# Tuning a minibinder against a HEPN domain protein

The target was a HEPN domain-containing protein from Burkholderiaceae. Its site lay mostly near the N-terminus, where a helix runs through a loop into a strand.

Target sequence: MAARKPVQLALDEPQVVRLERMQNKVMVQELLRAAVQKFQDTTVQGVSDPTKFEAAYDAILFAALAVFAAQGYRITAAHGHHRVALEGLVGSLGGSQLLLDELDGLLSIRNEKYTGFVTVRAPDMRLALDHARRILDDTSHWLQEHYPGMLKT

The starting design, a 67-residue helical minibinder: MQSLKELKEEAERLIKELAAELKAGKVDEEFREKLYRLQEVLSEIDDDYGGDLSGLYELIKKARAQN

A model of the two together, with the target as the first chain:
Amino acid sequence: MAARKPVQLALDEPQVVRLERMQNKVMVQELLRAAVQKFQDTTVQGVSDPTKFEAAYDAILFAALAVFAAQGYRITAAHGHHRVALEGLVGSLGGSQLLLDELDGLLSIRNEKYTGFVTVRAPDMRLALDHARRILDDTSHWLQEHYPGMLKT
Amino acid sequence: MQSLKELKEEAERLIKELAAELKAGKVDEEFREKLYRLQEVLSEIDDDYGGDLSGLYELIKKARAQN
Repeated sequence: MAARKPVQLALDEPQVVRLERMQNKVMVQELLRAAVQKFQDTTVQGVSDPTKFEAAYDAILFAALAVFAAQGYRITAAHGHHRVALEGLVGSLGGSQLLLDELDGLLSIRNEKYTGFVTVRAPDMRLALDHARRILDDTSHWLQEHYPGMLKT
Repeated sequence: MQSLKELKEEAERLIKELAAELKAGKVDEEFREKLYRLQEVLSEIDDDYGGDLSGLYELIKKARAQN
């Protein structure tokens, strides 16, 4: 029913989600910086809608990786790791199944782009931007609430 | 040094224990050590089998369903 949290995913998907011995504050901060940079890339003039979509999607993915890392988990490069990352993000933030379904839809569009079956359109790009903005905000608040030490320099 | 049989038996025990503890909300340091140990055991089994973990994944699936 609800999206699984990283601890459940580490048990269910041990090839994808690994428990690390130590939390890595530097890794969390680097992932958040990457997420913000990807979102900022969407505002550059002359960038196509498909490129803005990809940057917005990447921002969401990096936010997910930061949420896993803050809890002591690393996501491997195993197949299906994007879906696992998105589920753990939604589960951690307390998001609905609807949110997970919408993020799944973005992943599907991203994957089908390379097969030539789906062209990224302006509404798809705008939806991705909207989710990326909200997720960056929610991730920042979640980290401040649960792991404030991870945000300090 | 553990045999493949002993590694599989340890993995099965750890999977059942971790699933029950997680359902009960017992995610403490002991839970984390068991999870880390399970990851080591699965890696050892994977090396011995050349990557075939399908039987253990079916056990994980069954342990979840019995919650």

Every structure and outcome here was computed, and none was measured in an assay.

## 1. R32L and R64W

The first mutant changed the binder's R to L at position 32 and R to W at position 64. R32 had rested against target L19, while R64 formed a salt bridge with target D12, close to the like-charged R4. The predicted effect on binding was very unfavorable. No reliable pose emerged, and neither substitution could be blamed alone.

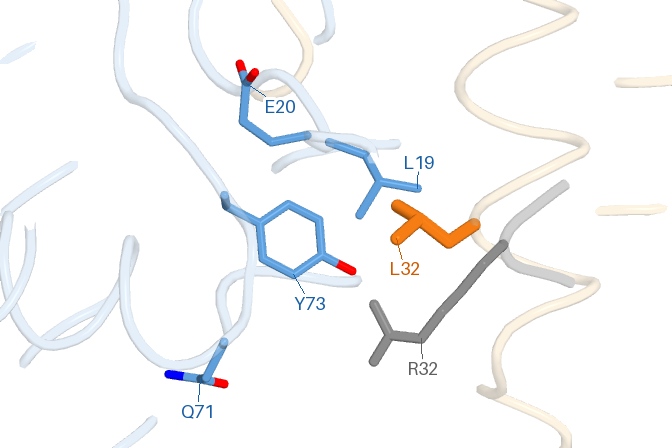
R32L laid onto the earlier pose near target L19, E20, Q71 and Y73, with the old side chain gray, the new one orange and target residues blue. Each close-up shows one of several predicted models, with close polar atoms joined by dashes; the text counts only contacts that most of the models share.

## 2. F31D and E33Q

Next came F to D at position 31, which touched target V7, and E to Q at position 33, which paired with target R21. The modeling suggested much looser binding than for the best design so far. The binder could not be placed confidently, perhaps because a charge had replaced a hydrophobic contact, a salt bridge was gone, or both.

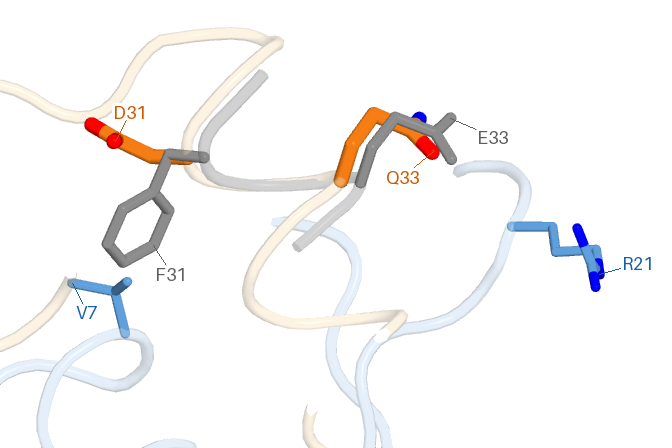
F31D and E33Q with target V7 and R21.

## 3. M1S and L42M

This mutant combined M to S at position 1, which had no lasting target contact, with L to M at position 42, against target P14. The binder was predicted to bind more tightly, and both substitutions were kept. M42 still met P14, and binder L35 gained target A10. Flexible methionine may have fitted the proline better, though it was never tested alone.

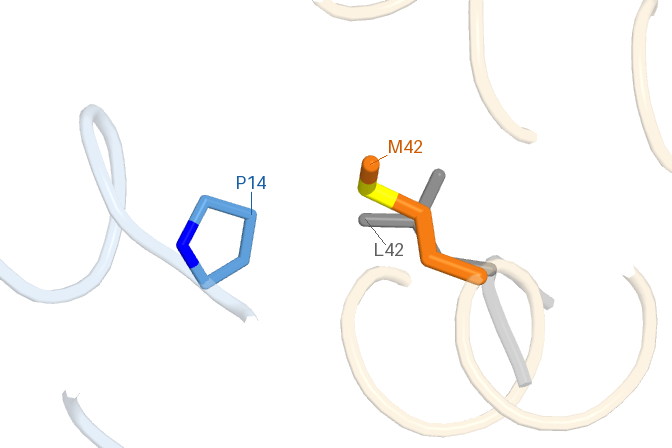
L42M with target P14.

## 4. Y36Q

Y to Q at position 36 replaced a helix 2 ring lying against target R21. The mutant seemed, in the model, to bind far more weakly. It had no dependable pose, possibly because glutamine lacks the broad aromatic face that suits arginine.

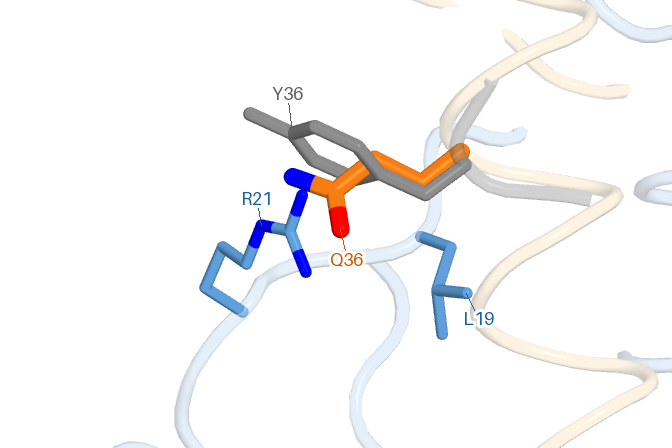
Y36Q laid onto the earlier pose, with target L19 and R21.

## 5. E40Y

E to Y at position 40 altered a helix 2 residue with no persistent target contact. Per the model, this probably lowered affinity sharply. The complex became uncertain, which the contacts did not explain.

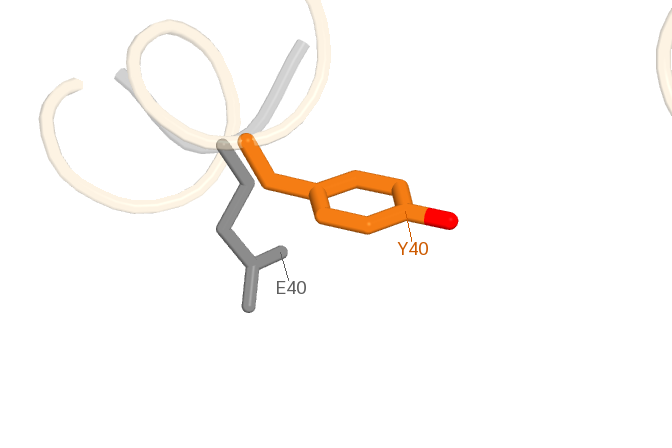
E40Y laid onto the earlier pose, with no target residue close enough to draw.

## 6. L22Q and L35M

This mutant made L to Q at position 22, against target V7 and Q8, and L to M at position 35, against target A10 and L19. The computed verdict was strongly detrimental. No convincing pose remained, and either substitution might have disturbed the hydrophobic packing.

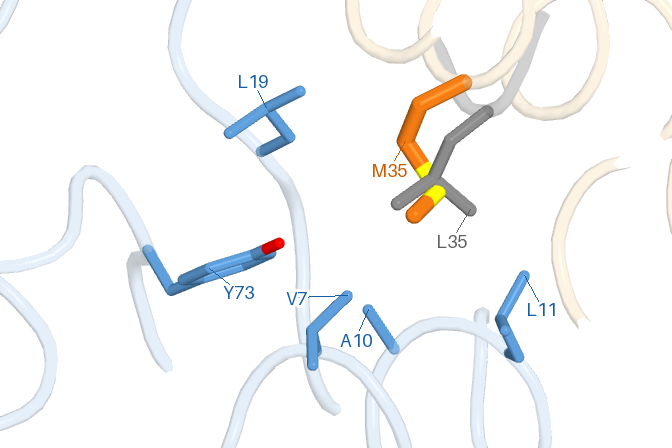
L35M with target V7, A10, L11, L19 and Y73.

## 7. K16R and L18V

Helix 1 received K to R at position 16, which had no regular target contact, and L to V at position 18, which touched target L11. The predicted effect was favorable, and both were carried forward.

V18 still touched L11. Binder I60 shifted from target P14 to L11, and binder Y57 stopped packing against target Q15. The smaller valine may have made room around L11, but R16 could also have contributed.

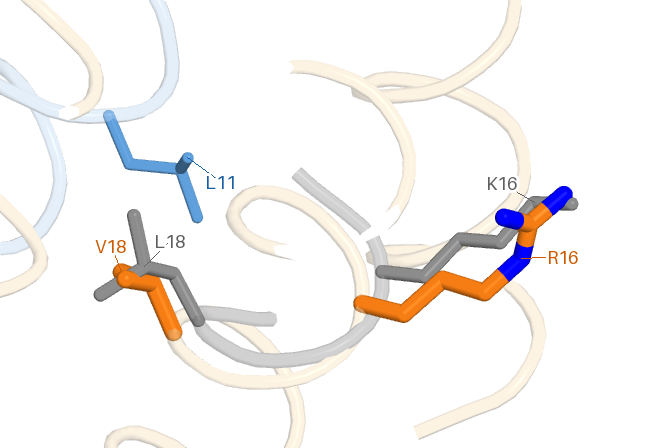
L18V and K16R with target L11.

## 8. E12K

E to K at position 12 reversed a charge on the binder's helix 1, at a residue without sustained target contact. The modeling suggested much looser binding. No trustworthy pose was found, and no direct contact accounted for the loss.

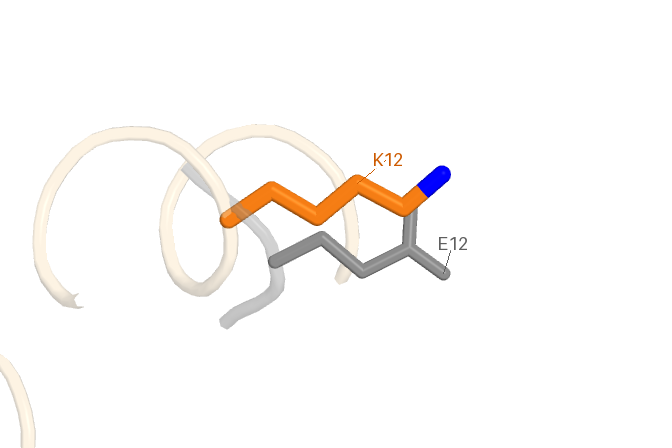
E12K, with no target residue close enough to draw.

## 9. Y49P

Y to P at position 49 changed a helix 2 residue that did not consistently touch the target. The binder was predicted to bind far less tightly. P49 made no lasting contact either, but proline lacks a backbone NH and may have distorted the helix.

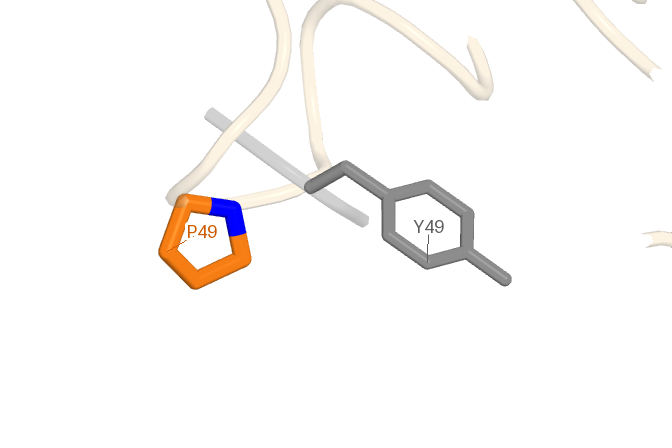
Y49P, with the old binder laid onto the new pose and no target residue close enough to draw.

## 10. S43D

S to D at position 43 replaced a serine that hydrogen-bonded to target R18. The mutant seemed, in the model, to bind more strongly, and it became the best design so far. D43 formed a salt bridge with R18, so adding charge attraction to an existing polar contact likely helped.

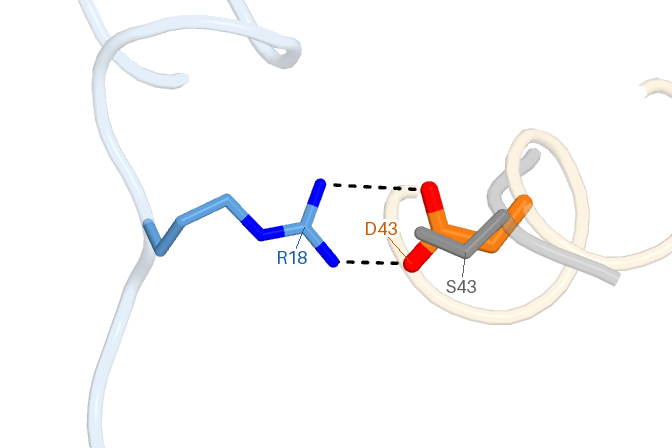
S43D with target R18.

## 11. L35V and Y36L

Two neighbors changed together: L to V at position 35, against target A10 and L19, and Y to L at position 36, against target L19 and R21. Per the model, affinity probably fell steeply.

L36 kept both partners, but V35 lost A10, and binder Q39 lost its hydrogen bonds to the backbone of target A10 and V17. Binder E40 gained a salt bridge with R21, yet the smaller side chains may have unsettled the center of the interface.

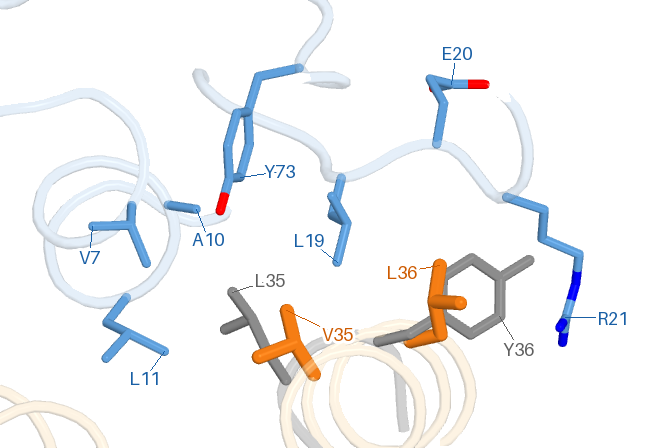
L35V and Y36L with target residues including A10, L19 and R21.

## 12. E29D

E to D at position 29 shortened a helix 2 residue with no stable target contact. The computed change was inconsequential, and it was not kept. D29 also stayed clear of the target and preserved the charge, which probably explained the tie.

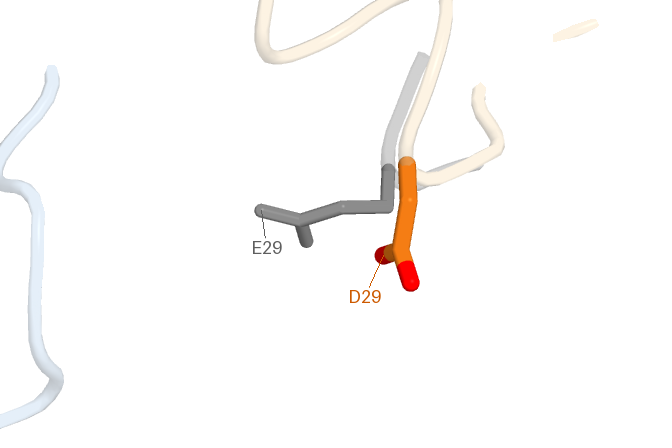
E29D, with no target residue close enough to draw.

## 13. L35V

Here L to V at position 35, between target A10 and L19, stood alone. Its predicted effect was unfavorable. V35 held L19 but lost A10, apparently too short to span both. The drop was smaller than in mutant 11, suggesting that Y36L had added harm there.

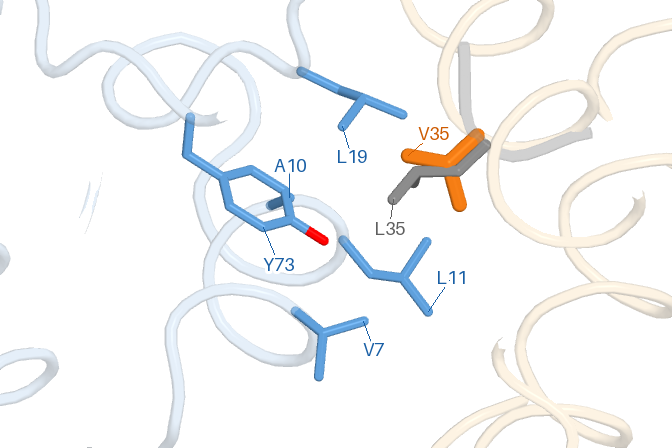
L35V with target V7, A10, L11, L19 and Y73.

## 14. E33H and Y57W

This mutant paired E to H at position 33, the salt-bridge partner of target R21, with Y to W at position 57, against target P14. The modeled complex suggested looser binding. W57 still met P14, whereas H33 no longer engaged the target. The missing salt bridge was a plausible cause, though tryptophan's bulk could not be ruled out.

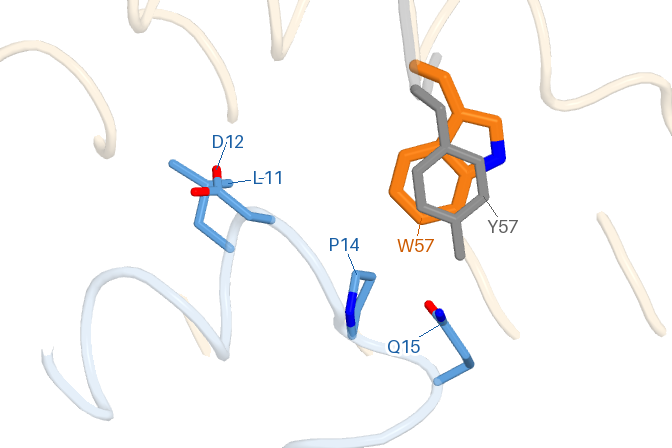
Y57W with target L11, D12, P14 and Q15.

## 15. Y36L and D52S

Y to L at position 36, against target L19 and R21, came with D to S at position 52, a loop residue without steady contact. The binder was predicted to bind much less tightly.

L36 retained its partners and some packing appeared elsewhere, but binder L35 lost target A10, and binder Q39 again lost the A10 and V17 backbone. The resemblance to mutant 11 pointed toward the missing ring, although D52S was not tested separately.

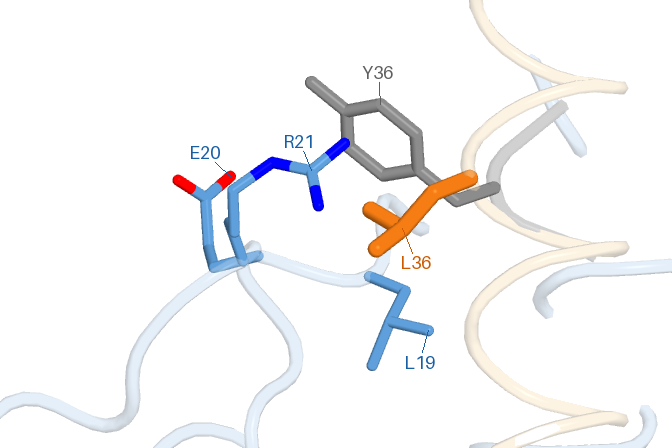
Y36L with target L19, E20 and R21.

## 16. A19L and Y36E

The binder's A to L at position 19, which only grazed target L11, joined Y to E at position 36, against target L19 and R21. The mutant seemed, in the model, to bind far more weakly.

The new leucine packed against L11, and E36 kept its partners while forming a salt bridge with R21. However, binder E33 lost its own bridge to R21, and binder R64 lost L11. The glutamate may simply have taken over a bridge at the cost of the ring, or the leucine may have crowded L11.

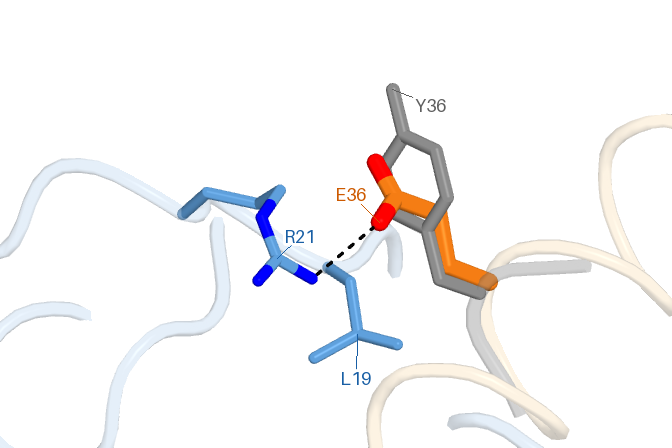
Y36E with target L19 and R21.

## 17. L22G

L to G at position 22 removed the side chain touching target V7 and Q8. Per the model, affinity probably dropped sharply. G22 lost both contacts, and binder L35 and Q39 lost target A10, despite new hydrogen bonds to target Q15 elsewhere. Glycine likely left a gap and may have weakened helix 1.

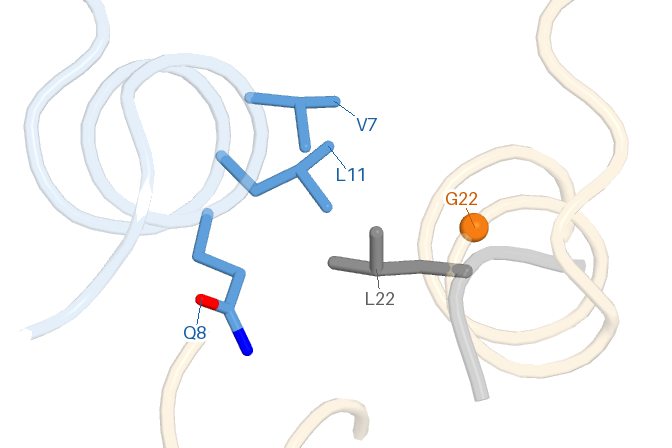
L22G with target V7, Q8 and L11.

## 18. L35V and V41A

L to V at position 35, against target A10 and L19, was combined with V to A at position 41, which had no consistent target contact. The computed verdict was detrimental. V35 again lost A10 and A41 gained nothing, so the shorter side chain at position 35 probably sufficed to explain the result.

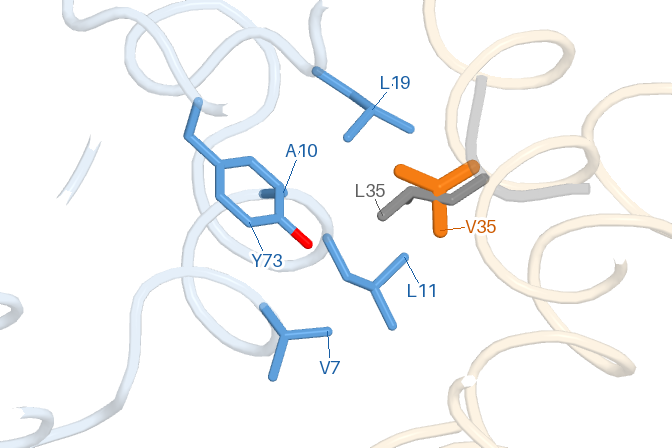
L35V with target V7, A10, L11, L19 and Y73.

## What this target wants

The overall best was mutant 10, carrying M1S, K16R, L18V, L42M and S43D. It was predicted to bind far better than the start, with a confidently modeled interface.

Final sequence: SQSLKELKEEAERLIREVAAELKAGKVDEEFREKLYRLQEVMDEIDDDYGGDLSGLYELIKKARAQN

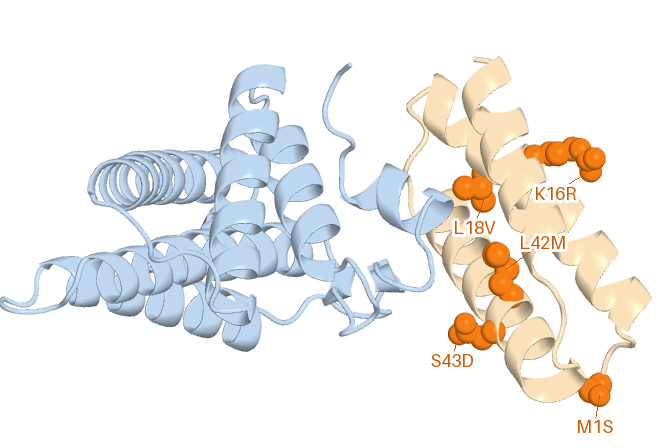
The final complex, with the target pale blue, the binder pale orange and side chains that differ from the start as orange spheres.

The predictions favor hydrophobic side chains along the target's N-terminal helix and loop: binder L22 and F31 on V7, V18 and I60 on L11, and M42 and Y57 on P14. At the center, they favor a leucine at position 35, long enough to span target A10 and L19, and tyrosine at position 36 against target L19 and R21.

Polar contacts complete the modeled interface. Binder D43 and E33 supply acids for target R18 and R21, while binder R64 pairs with target D12. Binder R32 hydrogen-bonds to the backbone of target Q71, and binder Q39, never itself substituted, to that of A10, V17 and L19.

The predictions argue against shrinking positions 22 or 35, replacing the ring at 36, or putting proline at 49. They also counsel care at binder E12 and E40, where substitutions were costly even though neither residue steadily touched the target.